# Side-chain swaps in a minibinder against a Prevotellaceae peptidase

The target was a peptidase from Prevotellaceae, possibly a single domain of it.

Target sequence: MKQETQDKLKQIKGRFRLMMNGMASQSMREKGLGYSINWGVSLPTLKTLAEEYGKDYELAIELWKENIRECKILATLIMPPADMLPDLACLWVSQVPNQEIAAMVSFNLFQYIEDAKDLAFKWLASESELVQMCGYNVLSRLFMRGDTLDFREINELFDQAKAALESGSLSLQHAVVNMLLRFCSISDEYNKITKSAFKSYDLDIF

Starting binder sequence: SRWRRRFRRLTLRAADAADRWIDHGDQEGLIAALRRLADYLGSLRARLRRAISAVREPGGVAEVQNELAHIVLHPPRRR

All structures and binding effects described here were computed, and however plausible, they remain unmeasured predictions.

Trial 1. Swapping V to I at position 61, in the binder's fourth helix, was predicted to be beneficial. V61 had rested against the target's M104, and I61 reached L43 as well, so the extra carbon probably filled this hydrophobic patch better. Nearby, the binder's N66 left the target's H174 for L170, while binder Q65 took up H174 and hydrogen-bonded to target Q99. This design became the running best.

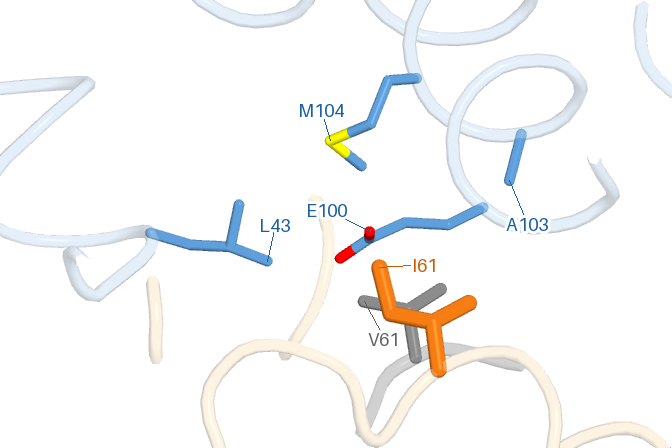
V to I at position 61 beside target L43, E100, A103 and M104, with the old side chain gray, the new one orange and the target's residues blue. Dashes in these pictures mark polar contacts in a single prediction; the text counts only contacts that most of the models share.

Trial 2. With A to E at position 15, in the first helix, predicted affinity rose. Alanine had offered only a backbone hydrogen bond to the target's R182. Glutamate instead hydrogen-bonded to H174 and N178 and lay against L181, which suggested that a long hydrogen-bond acceptor suited this polar face of the target. The binder's D19 also gained a hydrogen bond to N178. The swap was carried forward.

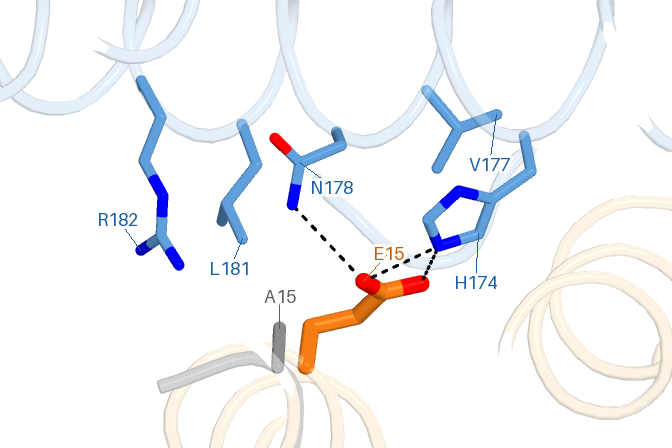
A to E at position 15, with target H174, V177, N178, L181 and R182.

Trial 3. The swap of I to F at position 22, also in the first helix, left predicted binding essentially unchanged. The ring kept isoleucine's contact with the target's F107 and the backbone hydrogen bond to K47, and additionally touched L43, M104 and N108. Losses elsewhere, including the bond from binder D19 to target N178, may have offset the wider packing. I22 stayed.

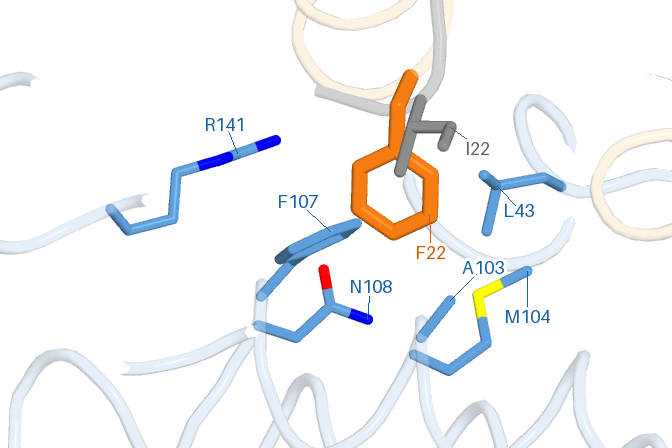
I to F at position 22, with target L43, A103, M104, F107, N108 and R141.

Trial 4. F to Y at position 7 and N to E at position 66 were together predicted to be deleterious. In the first helix, F7 had leaned on the target's D204, which Y7 only grazed. In the fourth, N66 had hydrogen-bonded to the target's Q99 and packed against L170, whereas E66 lost the bond and hardly reached L170. This trial alone could not divide the blame, and neither swap was kept.

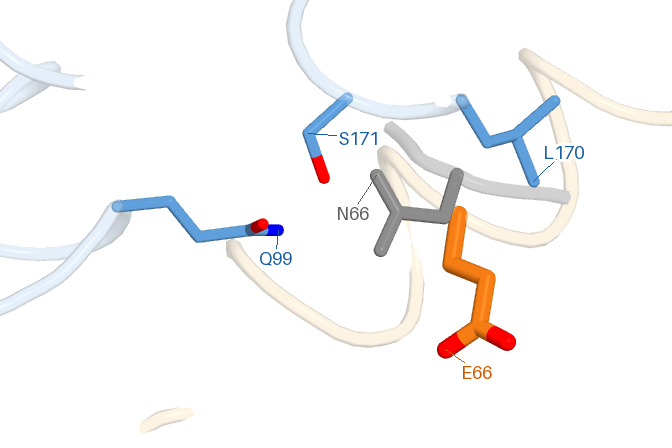
N to E at position 66, with target Q99, L170 and S171.

Trial 5. Changing R to Q at position 77, in the binder's tail, was predicted to be neutral. Neither side chain made steady contact with the target, so the charge there seemed to matter little. A salt bridge from binder R4 to target D202 disappeared without evident cost. The running best stood.

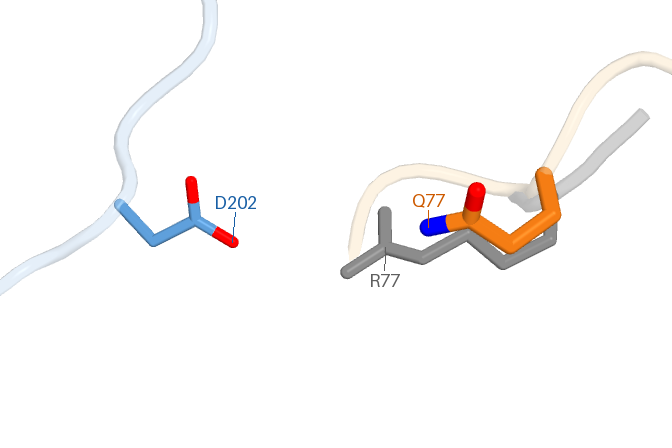
R to Q at position 77, with target D202.

Trial 6. For D to N at position 19, in the first helix, predicted binding was about the same. Aspartate had formed salt bridges with the target's R141 and R182 and a hydrogen bond with N178. The uncharged amide gave these up but hydrogen-bonded to R141 and packed against it and M144, while binder E15 gained contacts. These replacements may have made up for the missing charge. D19 was retained.

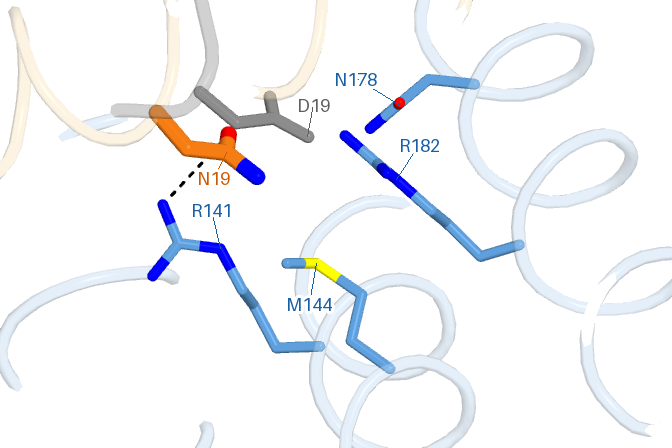
D to N at position 19, with target R141, M144, N178 and R182.

Trial 7. Predicted affinity held steady after E to N at position 63, in the fourth helix. Glutamate's salt bridge to the target's K31 gave way to a glancing contact. That ion pair apparently contributed little, as is common when water competes for both charges. The swap was not adopted.

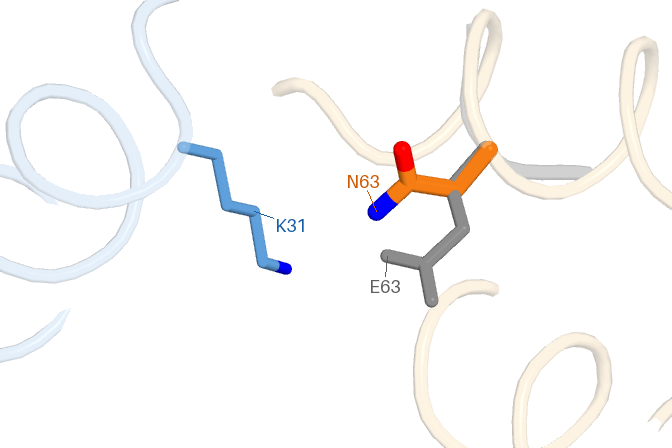
E to N at position 63, with target K31.

Trial 8. L to A at position 12, in the first helix, was neutral in the prediction. Leucine had packed against the target's L181 and I205, and alanine had no lasting contact with either. Either that packing was dispensable or a new salt bridge from binder R8 to target D204 compensated. L12 remained in the running best.

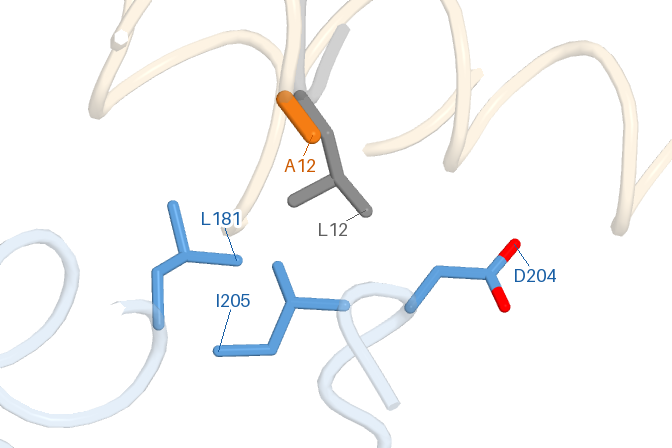
L to A at position 12, with target L181, D204 and I205.

Trial 9. With Q to T at position 65, in the fourth helix, predicted affinity fell sharply. Threonine still hydrogen-bonded to the target's Q99 and touched H174, as glutamine had, so the local contacts did not explain the drop. A short, β-branched residue is less comfortable in a helix and may have shifted the fit, since the binder's R8 and D19 lost their hydrogen bonds to target F206 and N178. Q65 was kept.

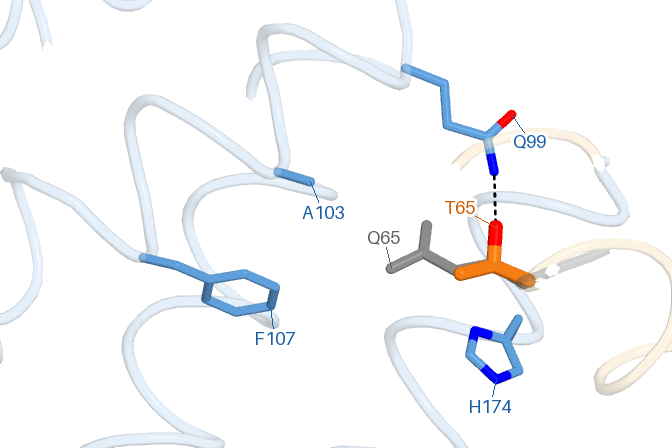
Q to T at position 65, with target Q99, A103, F107 and H174.

Trial 10. On its own, F to Y at position 7 was predicted to be neutral. Both rings lay against the target's D204, and the added hydroxyl changed no contacts. This pointed to the glutamate at binder position 66 as the likelier cause of the loss in trial 4. The running best kept F7.

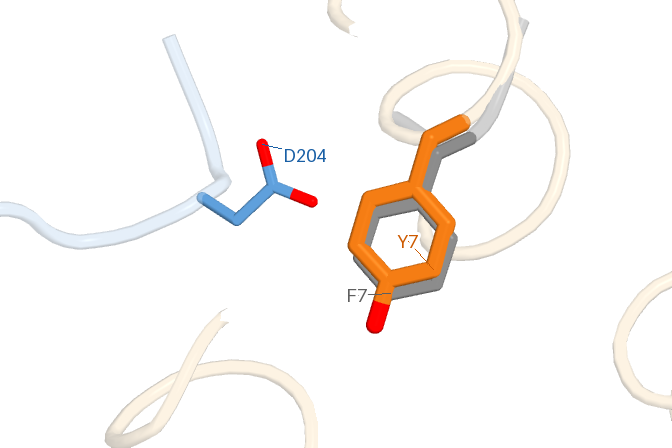
F to Y at position 7, with target D204.

Trial 11. Combining D to E at position 16 with L to H at position 68 greatly reduced predicted binding. In the first helix, D16 had formed a salt bridge with the target's R182, and in the fourth, L68 had only brushed H174. The variant could not be placed reliably on the target, so its contacts were unknown. A polar histidine might have disturbed the binder's own packing, but neither swap was tested alone. Both were discarded.

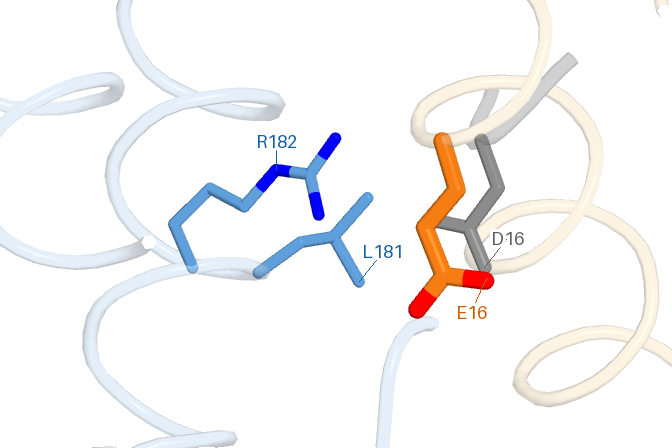
D to E at position 16, with target L181 and R182.

Trial 12. N to S at position 66 was inferior by the score. Like glutamate earlier, serine lost the hydrogen bond to the target's Q99 and most of the contact with L170. The neighbouring binder residue Q65 also came away from target H174. With a shorter and a longer replacement both losing the same contacts, asparagine's reach and amide group appeared well matched to the site, and it stayed.

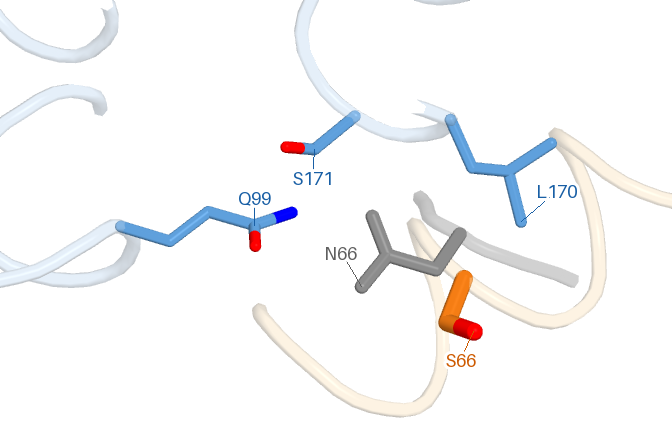
N to S at position 66, with target Q99, L170 and S171.

Trial 13. Swapping E to K at position 15 was predicted to be strongly deleterious. Lysine lay against the target's N178 and R182, with a backbone hydrogen bond to the latter, but lost glutamate's hydrogen bonds to H174 and N178. It also brought a positive charge close to R182. Repulsion and the missing acceptor probably both contributed. E15 was retained.

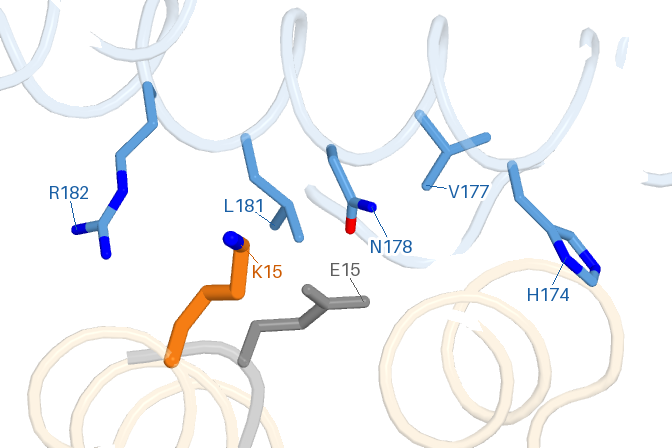
E to K at position 15, with target H174, V177, N178, L181 and R182.

Trial 14. Predicted affinity fell steeply when R to F at position 4 was paired with H to N at position 70. Near the start of the first helix, R4 had formed salt bridges with the target's D202 and D204, while F4 merely rested on D204. In the fourth helix, N70 touched target L170 just as histidine had. Losing a positive charge beside an acidic loop was the more obvious explanation, though no variant separated the swaps. The running best was unchanged.

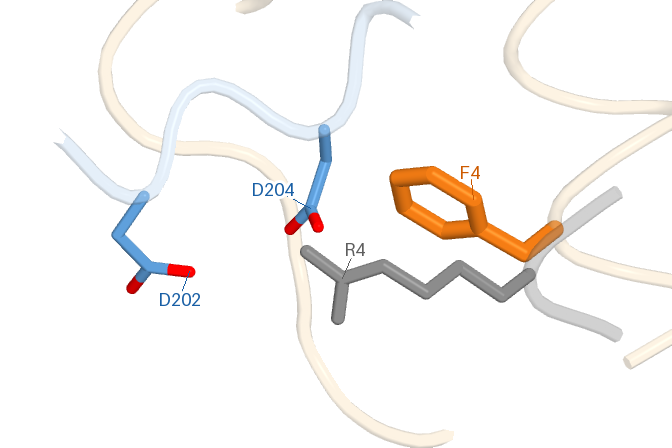
R to F at position 4, with target D202 and D204.

Trial 15. With D to W at position 16 and R to D at position 49, predicted binding was improved. Tryptophan traded aspartate's salt bridge to the target's R182 for packing against L181 and R182, a sensible setting for a broad ring that can cover a leucine and lie along an arginine. Position 49, in the binder's third helix, made no steady target contact before or after. The contacts suggested W16 as the source of the gain, but an indirect effect of D49 could not be excluded. Both swaps entered the running best.

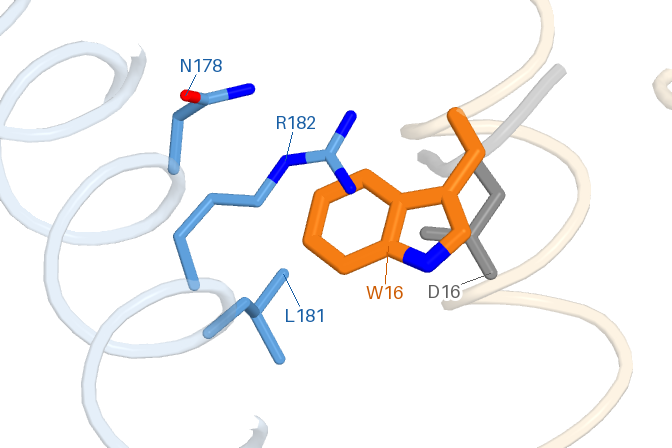
D to W at position 16, with target N178, L181 and R182.

Trial 16. F to K at position 7 reduced predicted binding. Lysine replaced the ring's packing on the target's D204 with a salt bridge, but binder R4 lost its own bridge to that residue, and binder E15 lost its hydrogen bond to target N178. The lysine seemed to displace an existing partner of D204, giving up aromatic packing for no net gain in ion pairing. The swap was dropped.

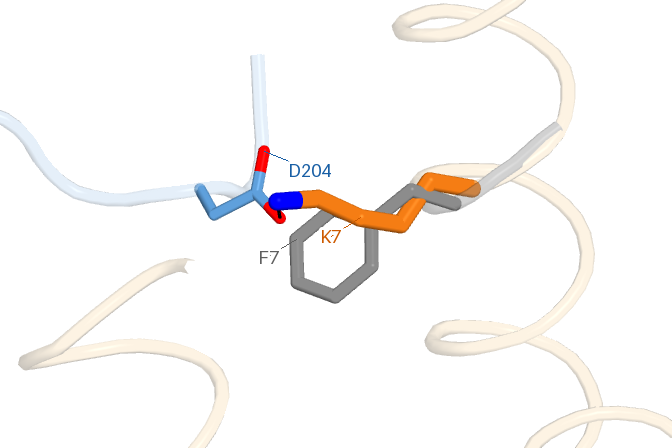
F to K at position 7, with target D204.

The best design overall came from trial 15 and carried V to I at position 61, A to E at position 15, D to W at position 16 and R to D at position 49. It was far superior to the starting binder by the score, and its interface was predicted with confidence.

Final binder sequence: SRWRRRFRRLTLRAEWAADRWIDHGDQEGLIAALRRLADYLGSLRARLDRAISAVREPGGIAEVQNELAHIVLHPPRRR

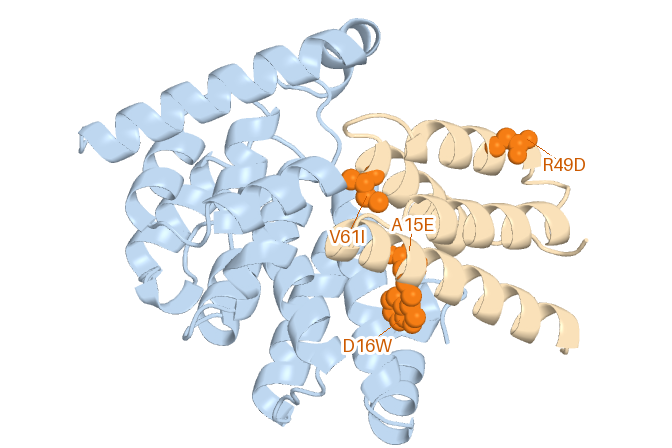
The whole final complex, with the target pale blue, the binder pale orange and the side chains that differ from the start as orange spheres.

The predictions favored a binder that met the target with its first and fourth helices. On the first, they favored glutamate at position 15 to accept hydrogen bonds from target H174 and N178, and probably tryptophan at 16 to cover L181 and R182. Facing the target's D204, they favored an aromatic ring at 7 and, less certainly, arginine at 4. Position 19 accepted aspartate or asparagine beside target R141, and 22 accepted either large hydrophobic residue tried against F107.

On the fourth helix, they favored the amides Q65 and N66 next to target Q99, H174 and L170. Isoleucine was preferred to valine at 61, although its contacts with target L43 and M104 did not persist in the final model. Binder positions 12, 63 and 77 tolerated the swaps tried. The changes to avoid, on these predictions, were lysine at 15 or 7, threonine at 65, serine and probably glutamate at 66, and the pairings of E16 with H68 and F4 with N70.